Designing a minibinder for the ribonuclease P protein component

The target is the ribonuclease P protein component from Bacteroides sp.

Target sequence: MSTKQTLSKDERLKSSLGIEDLLKNGHTESGFPLKIFWSYSGDSRQKSPVRVAVLVPRRKFKRAVDRNLMKRRIREAYRLNKNLIYEPLAERNLNISLIILFLSDEFISFERLESGMQVLLLRLVKKLS

Starting binder sequence: SKEEEKKRLRKKYKTHSNWIADLKIAEPELIALAEKKYGAGSPEAKAEIKKITKKAGGVIGDEEDRLKRINKKILA

In silico complex, binder last:
């Protein structure tokens, strides 16, 4: 029985109000198959440079098992590539909240997903003050 | 309708074409980061760059093939 790969507690964005605010007011970048929403965190108690939530819309993936599979793949692609933003954030003493939204209505291979993740994280770095 | 399907296919073509352009921009940036991390010319940098270029070539090639198939459907 395989175990779930998860981000640490300190790396997770779990507040529903925080997620809603970020979706409405956050900075955005899009690049197939992903879209990100992000903002600077003013919470001095944040222990990780990034708090992240992954969203897979129900409209596009009706079966919960498929949504959970895609969430696991997106989290893994992020986990393997998060140092692309952790290092610049640490250098600039910045913290952010981040939502990663899946845009596709079909499964995406891990290779393609990881490439999309890298594109968006590199763009995010360019937008940091 | 056929016109609605062709419009949908043209939008899909543009989305994936833009993504190929994004992948091509990202590739040299990832290479530069590998050189910064390991030192330009080092065995570790060369190995990482080889992985980056192989992956980029595969993903971009697959996407270019997808664009050809989409275009064929648009023109049919």
């Amino acid at each position: 029985m395989s175990t779930k790969q998860t981000l640490s507690k300190d790396e997770r964005l779990k507040s529903s109000l925080g997620i809603e605010d970020l979706l409405k007011n956050g900075h955005t970048e899009s690049g197939f198959p992903l879209k990100i929403f992000w903002s600077y965190s003013g919470d001095s108690r944040q222990k990780s440079p990034v708090r992240v939530a992954v969203l897979v819309p129900r409209r596009k993936f009706k079966r919960a098992v498929d949504r959970n599979l895609m969430k696991r793949r997106i989290r893994e692609a992020y986990r393997l590539n998060k140092n692309l933003i952790y290092e610049p954030l640490a250098e600039r003493n910045l913290n952010i909240s981040l939502i990663i939204l899946f845009l596709s209505d079909e499964f995406i291979s891990f290779e393609r997903l990881e490439s999309g993740m890298q594109v968006l994280l590199l763009r995010l770095v360019k937008k940091l003050s | 309708s056929k016109e609605e399907e062709k419009k949908r296919l043209r939008k899909k073509y543009k989305t994936h074409s833009n993504w190929i352009a994004d992948l091509k921009i990202a590739e040299p940036e990832l290479i530069a980061l590998a050189e910064k991390k390991y030192g330009a010319g080092s065995p570790e940098a060369k190995a990482e760059i080889k992985k980056i270029t192989k992956k980029a070539g595969g993903v971009i090639g697959d996407e270019e093939d997808r664009l050809k198939r989409i275009n064929k459907k648009i023109l049919a």

Every structure and every change in binding described here is predicted by computation, not measured.

Problem. The starting binder is the first template, the best design so far and the one on which replacements are made. What follows from changing aspartate 22 to threonine and leucine 30 to isoleucine, both in its first helix?

Solution. The variant is predicted to bind much more weakly. In the template, Asp22 rests against target Val119 and forms a salt bridge with Arg123, while Leu30 nestles against target Leu84, Gln118 and Leu122. The variant cannot be placed reliably on the target. Lost charge or the poorer helix preference of beta-branched residues could be responsible, and this step cannot separate the two replacements.

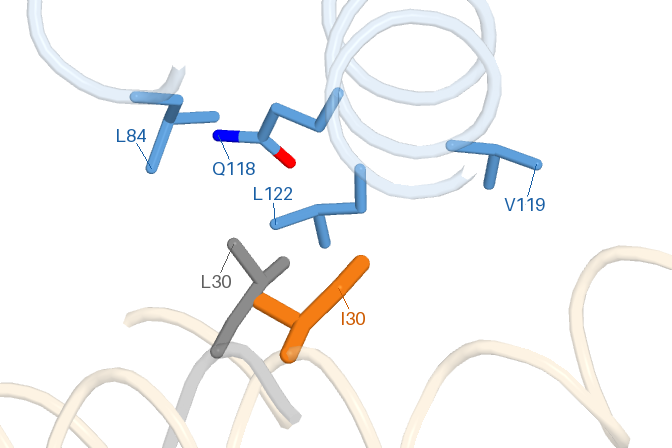
Leucine 30 to isoleucine near target Leu84, Gln118, Val119 and Leu122, with the old side chain gray, the new one orange and target residues blue. Only one of the repeated predictions is pictured each time, with dashes for its possible hydrogen bonds; the discussion ignores those that don't recur across predictions.

Problem. How does the binder fare with glutamate 29 to phenylalanine and leucine 30 to alanine, neighbors in the first helix?

Solution. Predicted affinity is far lower, and the template stays. Phenylalanine cannot reproduce the salt bridge from binder Glu29 to target Lys126, and alanine lacks most of the nonpolar surface of Leu30. Either loss could matter, but no dependable bound structure emerges to show which.

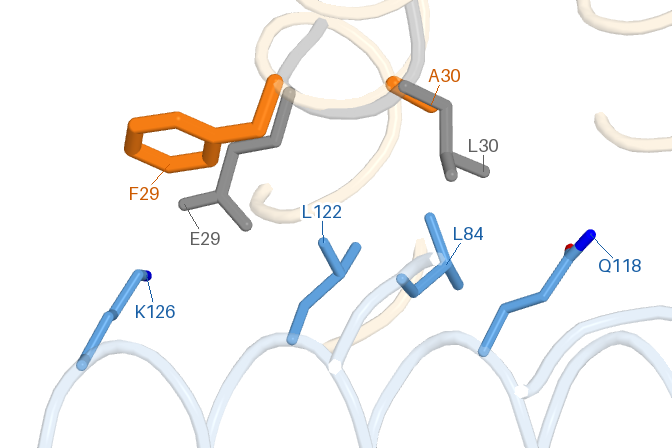
Glutamate 29 to phenylalanine and leucine 30 to alanine, overlaid on the earlier design's pose, with target Leu84, Gln118, Leu122 and Lys126.

Problem. What does alanine 26 to arginine do in the first helix?

Solution. It is expected to hurt greatly. Binder Ala26 only grazes target Val119 and Leu122. Arginine would bring a positive charge near target Arg123 and Lys126, so repulsion is plausible, although the variant's placement is too uncertain to confirm it.

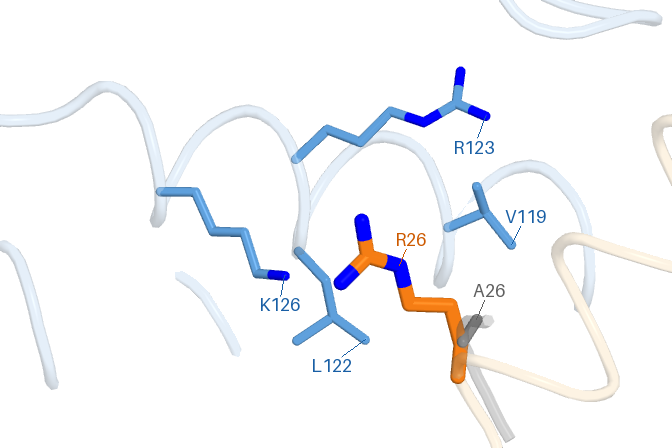
Alanine 26 to arginine, with target Val119, Leu122, Arg123 and Lys126.

Problem. This step combines serine 1 to asparagine, at the binder's amino terminus, with arginine 66 to tyrosine, in its second helix. Which way does predicted affinity move?

Solution. It is higher, and both replacements enter the template. Binder Arg66 sits near target Arg112, another positive charge, whereas neutral Tyr66 makes no lasting contact. Binder Trp19 also gains contact with target Gly116. Position 1 has no stable contact before or after, so relief of repulsion is the likelier explanation, though neither replacement is tested alone.

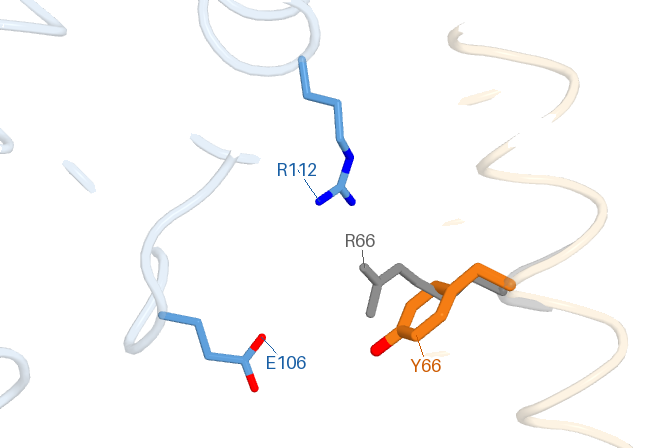
Arginine 66 to tyrosine, with target Glu106 and Arg112.

Problem. What is the effect of alanine 56 to tyrosine in the second helix?

Solution. Predicted affinity is about the same, so the template keeps alanine. Ala56 has no steady partner, while Tyr56 lies against target Ser115 and hydrogen bonds to Gln118. Binder Ala26 gains contact with target Val119, but binder Lys55 loses its contact with Ser115. The gains and the loss may offset each other.

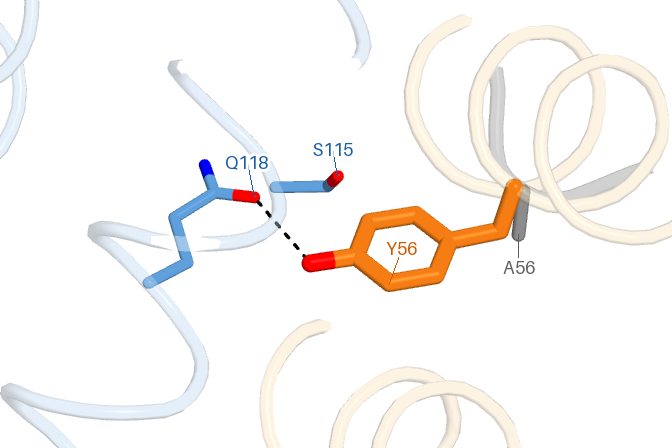
Alanine 56 to tyrosine, with target Ser115 and Gln118.

Problem. How does glutamate 29 to tryptophan, in the first helix, compare with the template?

Solution. It is expected to reduce affinity sharply, and no reliable binding arrangement is found. The uncharged indole cannot replace the salt bridge to target Lys126, which suggests that charge matters more here than added surface.

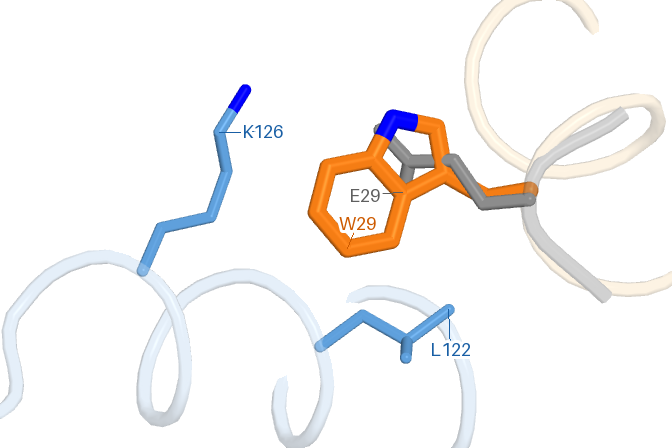
Glutamate 29 to tryptophan, with target Leu122 and Lys126.

Problem. What happens with glutamate 29 to proline?

Solution. The binder is predicted to bind far more weakly. Pro29 touches target Leu122 and binder Ala26 gains contact with target Val119, but the salt bridge to Lys126 is gone. Proline may also distort the helix, although lost negative charge is the feature shared by every replacement tried here.

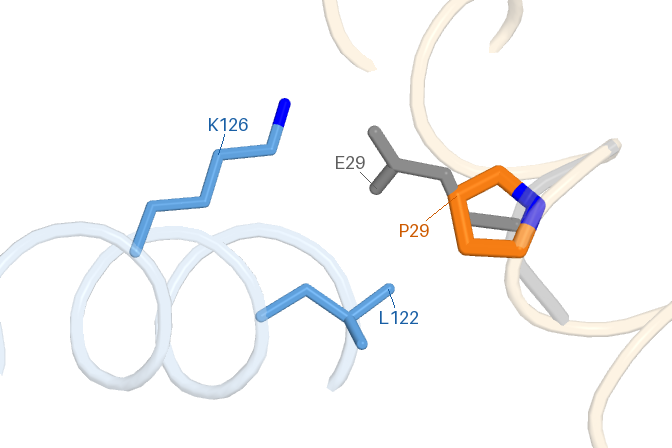
Glutamate 29 to proline, with target Leu122 and Lys126.

Problem. What comes of pairing tryptophan 19 to serine with aspartate 22 to glutamine in the first helix?

Solution. Predicted affinity hardly changes, and the template is retained. Binder Trp19 hydrogen bonds to the backbone of target Phe32 and leans on Phe32, Arg112 and Gly116, while Ser19 instead hydrogen bonds to Arg112. Binder Gln22 keeps contact with target Val119 but trades the Arg123 salt bridge for a hydrogen bond to the backbone of target Ser30. Binder Ala26 and Glu63 gain packing against target Val119 and Arg112, respectively. The new contacts seem to compensate for the old.

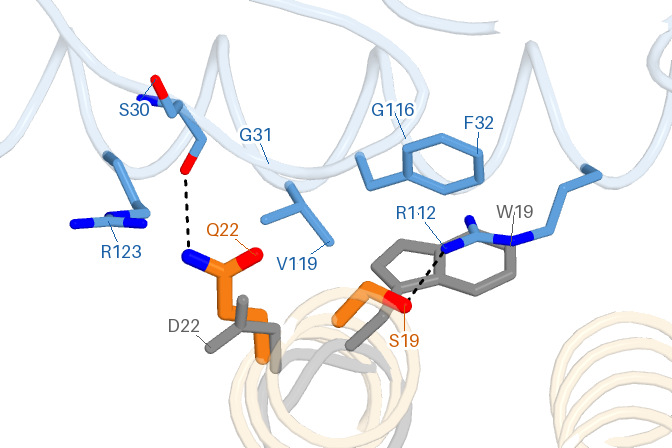
Tryptophan 19 to serine and aspartate 22 to glutamine, with target Ser30, Phe32, Arg112, Gly116, Val119 and Arg123.

Problem. What does aspartate 22 to asparagine do by itself?

Solution. It is expected to hurt substantially. Binder Asn22 hydrogen bonds to target Arg123 where aspartate makes a salt bridge, and contact with target Val119 disappears. Both losses may count. Neutral glutamine is tolerated in the previous step, but it keeps Val119, finds a backbone partner and comes with another replacement.

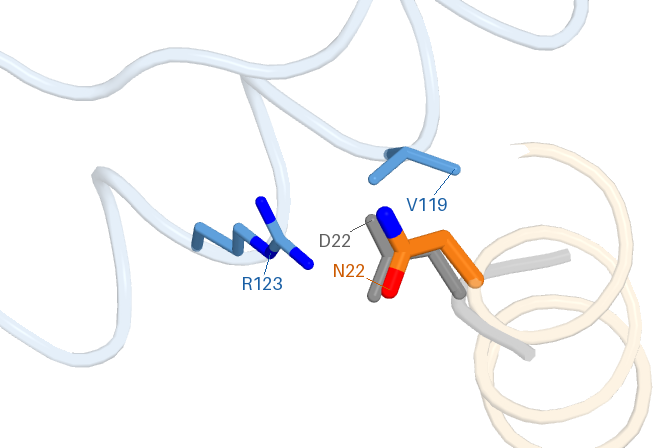
Aspartate 22 to asparagine, with target Val119 and Arg123.

Problem. How does the first helix respond to alanine 26 to leucine?

Solution. Predicted affinity is much lower. Leu26 reaches target Ser115, Gln118 and Val119, well beyond alanine's light touch. However, binder Trp19 loses its hydrogen bond to target Phe32 and its contact with Arg112, and binder Leu23 leaves target Ser115. Leucine appears to fit at its neighbors' expense.

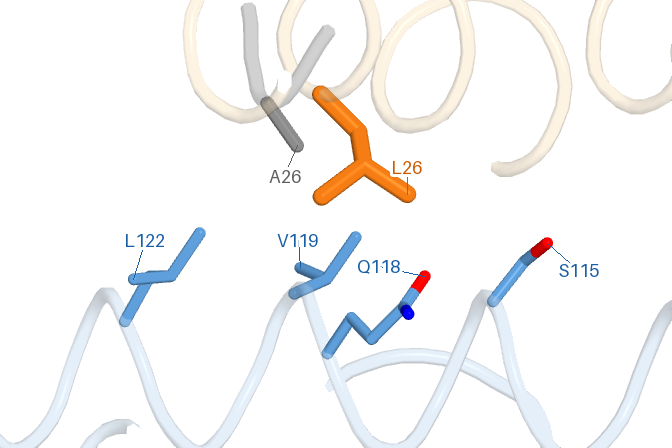
Alanine 26 to leucine, with target Ser115, Gln118, Val119 and Leu122.

Problem. What results from leucine 30 to methionine in the first helix together with lysine 55 to proline in the second?

Solution. The pair is expected to reduce affinity greatly. Binder Met30 meets target Ser115 instead of Leu84, Gln118 and Leu122. Binder Pro55 gives up lysine's packing against target Glu111, Glu114 and Ser115, and its salt bridge to Glu114. Other contacts rearrange: binder Lys12 pairs with target Asp105, binder Trp19 exchanges target Arg112 for Gly31 and Val119, and binder Asp22 and Leu23 lose packing. This suggests a shifted binder, perhaps because proline disturbs its helix, but neither replacement is isolated.

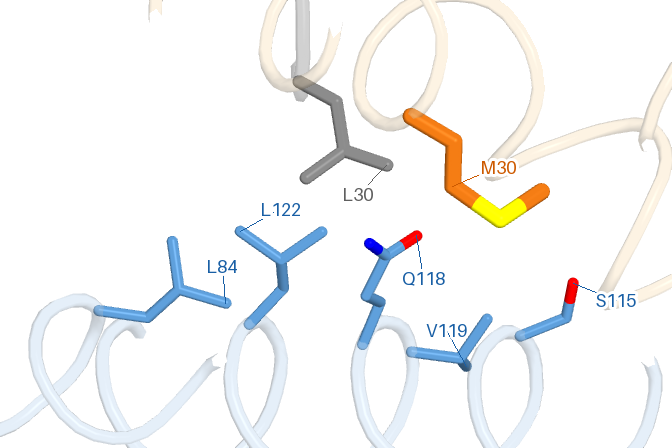
Leucine 30 to methionine, with target Leu84, Ser115, Gln118, Val119 and Leu122.

Problem. What is the effect of tryptophan 19 to phenylalanine in the first helix?

Solution. The variant is predicted to bind more tightly and becomes the template. Phe19 gives up tryptophan's hydrogen bond and packing with target Phe32, keeps Arg112 and Gly116, and adds Ser115. Binder Leu23 and Glu63 gain packing against target Val119 and Arg112, respectively, while binder Lys55 leaves Ser115. The smaller ring may let the binder settle more snugly against the target helix.

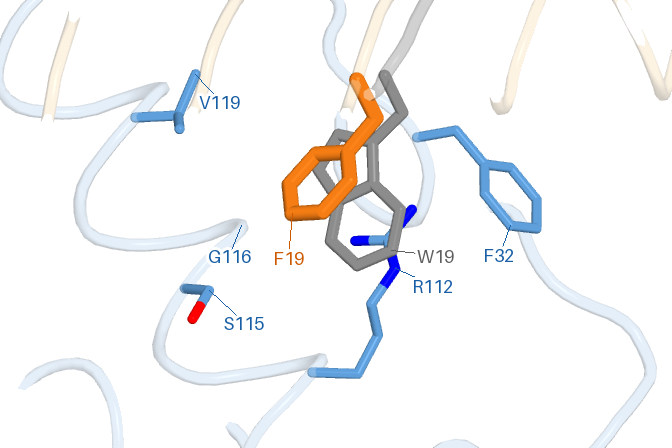
Tryptophan 19 to phenylalanine, with target Phe32, Arg112, Ser115, Gly116 and Val119.

Problem. On this template, what does alanine 26 to phenylalanine do?

Solution. Predicted affinity is essentially unchanged, and alanine stays. Phe26 spreads across target Val119, Leu122, Arg123 and Lys126, and binder Phe19 gains target Phe32. In exchange, binder Phe19 and Glu63 lose packing against target Arg112, and binder Leu23 leaves Val119. The trade appears even, so size alone cannot explain the results with arginine and leucine.

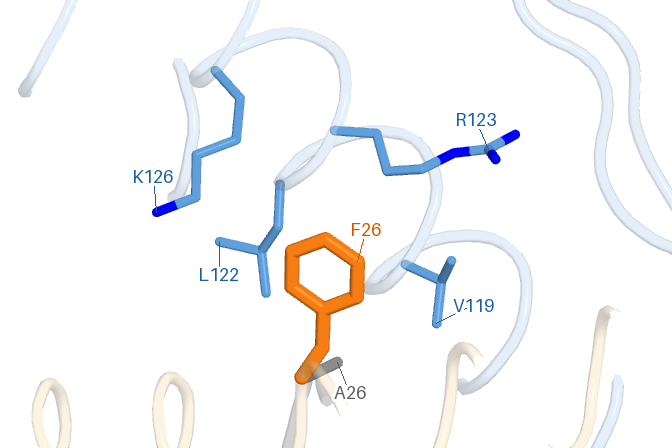
Alanine 26 to phenylalanine, with target Val119, Leu122, Arg123 and Lys126.

Problem. How does leucine 23 to glutamine, in the first helix, fare?

Solution. The binder is predicted to bind much more weakly. Leu23 contacts target Ser115 and Val119, whereas Gln23 keeps only Ser115, and binder Phe19 loses its own contact with that serine. A likely cost is partly burying a polar amide without a hydrogen bond to the target to repay it.

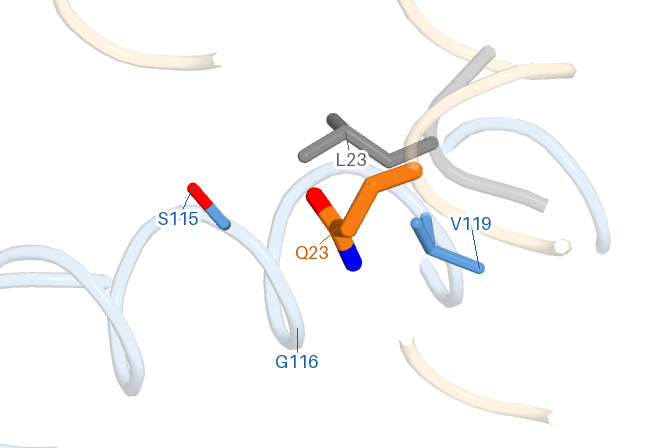
Leucine 23 to glutamine, with target Ser115, Gly116 and Val119.

Problem. What follows from glutamate 63 to lysine in the second helix?

Solution. Predicted affinity is far lower. Binder Glu63 lies against target Arg112 and forms a salt bridge with it. The variant has no trustworthy bound structure, but reversing the charge would presumably turn that attraction into repulsion.

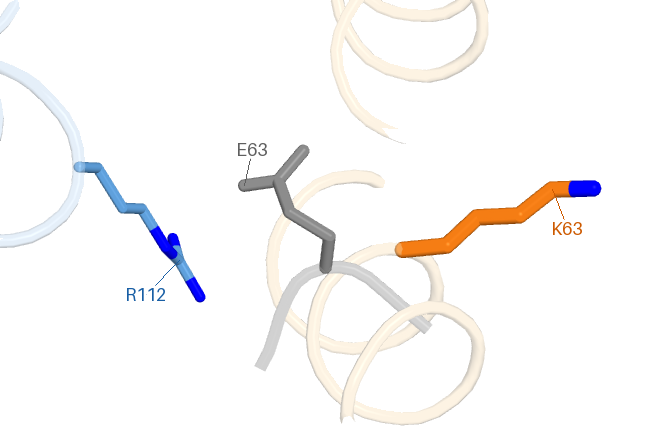
Glutamate 63 to lysine, with target Arg112.

Problem. What does lysine 55 to tryptophan do in the second helix?

Solution. It is expected to hurt. Lys55 contacts target Glu111 and forms a salt bridge with Glu114. Trp55 instead lies against target Ser115 and Gln118, hydrogen bonding to the serine. Binder Phe19 exchanges target Arg112 for Phe32, while binder Leu23 and Leu30 lose target Val119 and Gln118, respectively. The ring's contacts apparently do not repay the lost charge pairing and disturbed packing.

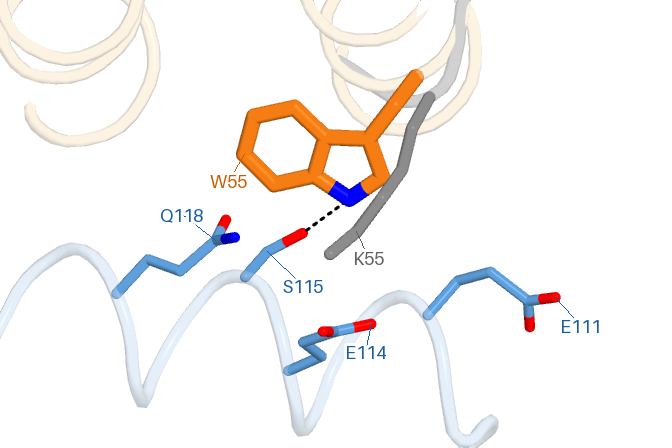
Lysine 55 to tryptophan, with target Glu111, Glu114, Ser115 and Gln118.

Problem. What does alanine 56 to tyrosine do on the present template, which carries Phe19?

Solution. It is expected to enhance affinity, and Tyr56 joins the template. Unlike alanine, it reaches target Ser115 and hydrogen bonds to Gln118. Binder Phe19 exchanges Ser115 for target Phe32, and binder Leu23 and Glu63 lose packing against target Val119 and Arg112, respectively. Tyrosine makes the same contacts alongside Trp19 with no predicted gain, so its value seems to depend on position 19. The contacts do not make clear why.

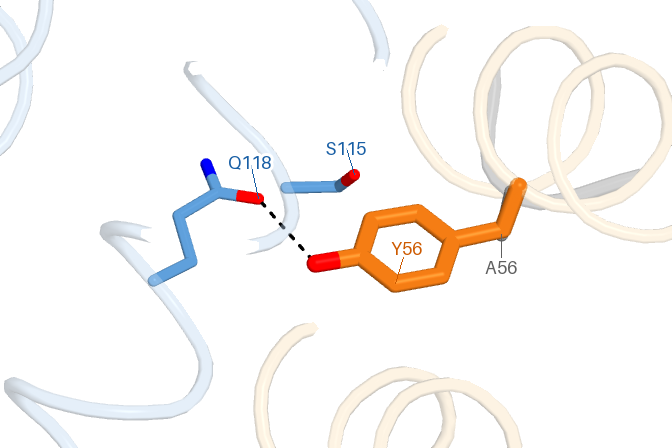
Alanine 56 to tyrosine, with target Ser115 and Gln118.

Problem. How does valine 59 to phenylalanine, in the second helix, compare with the template?

Solution. The variant is predicted to bind far more weakly and is set aside. Phe59 keeps valine's contacts with target Glu111 and Arg112 and adds Ser115. Yet binder Leu23 loses that serine, and binder Lys55 loses a hydrogen bond to target Gln118. The ring probably crowds an already occupied area.

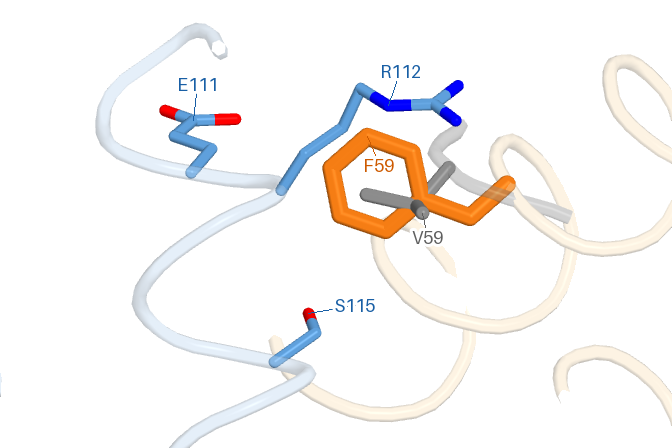
Valine 59 to phenylalanine, with target Glu111, Arg112 and Ser115.

The best design overall carries serine 1 to asparagine, tryptophan 19 to phenylalanine, alanine 56 to tyrosine and arginine 66 to tyrosine. It is predicted to bind much more tightly than the starting binder, and its interface is modelled with confidence.

Final binder sequence: NKEEEKKRLRKKYKTHSNFIADLKIAEPELIALAEKKYGAGSPEAKAEIKKITKKYGGVIGDEEDYLKRINKKILA

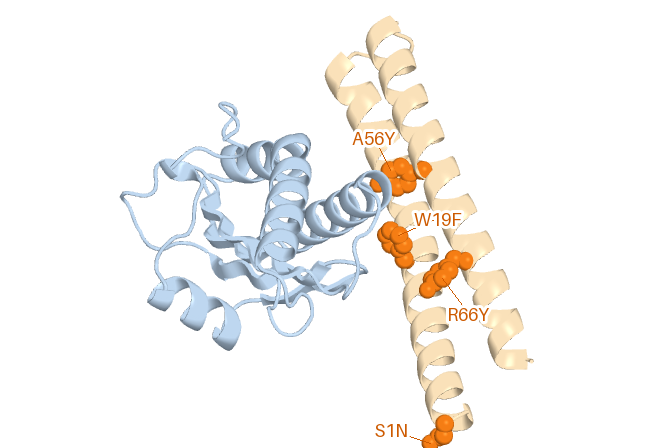
The whole final complex, with the target pale blue, the binder pale orange and the side chains that differ from the start as orange spheres.

The predictions favor a binder that complements the charges along the target helix from Glu111 to Lys126. Acidic binder residues Asp22, Glu29 and Glu63 pair with target Arg123, Lys126 and Arg112, respectively, and binder Lys55 pairs with target Glu114. A neutral residue at binder position 66, near Arg112, is probably preferable to a positive one.

Between these charges, the predictions favor well-fitted, mostly nonpolar side chains. Binder Thr15, His16 and Phe19 gather at target Phe32, with phenylalanine preferred to tryptophan at position 19. Binder Leu23 covers target Ser115, binder Leu30 meets target Leu84, Gln118 and Leu122, and compact binder Val59 fits against target Glu111 and Arg112. With Phe19 present, binder Tyr56 adds a ring against target Ser115 and a hydrogen bond to Gln118. Alanine suffices at binder position 26, where phenylalanine is tolerated but leucine and arginine are not.

The predictions disfavor removing a salt bridge without compensation, placing positive charge near the target's basic residues, making position 23 polar and, probably, putting proline in the contacting helices. They also disfavor larger side chains that gain contacts around target Ser115 while costing their neighbors too much, as tryptophan at binder position 55 and phenylalanine at 59 appear to do.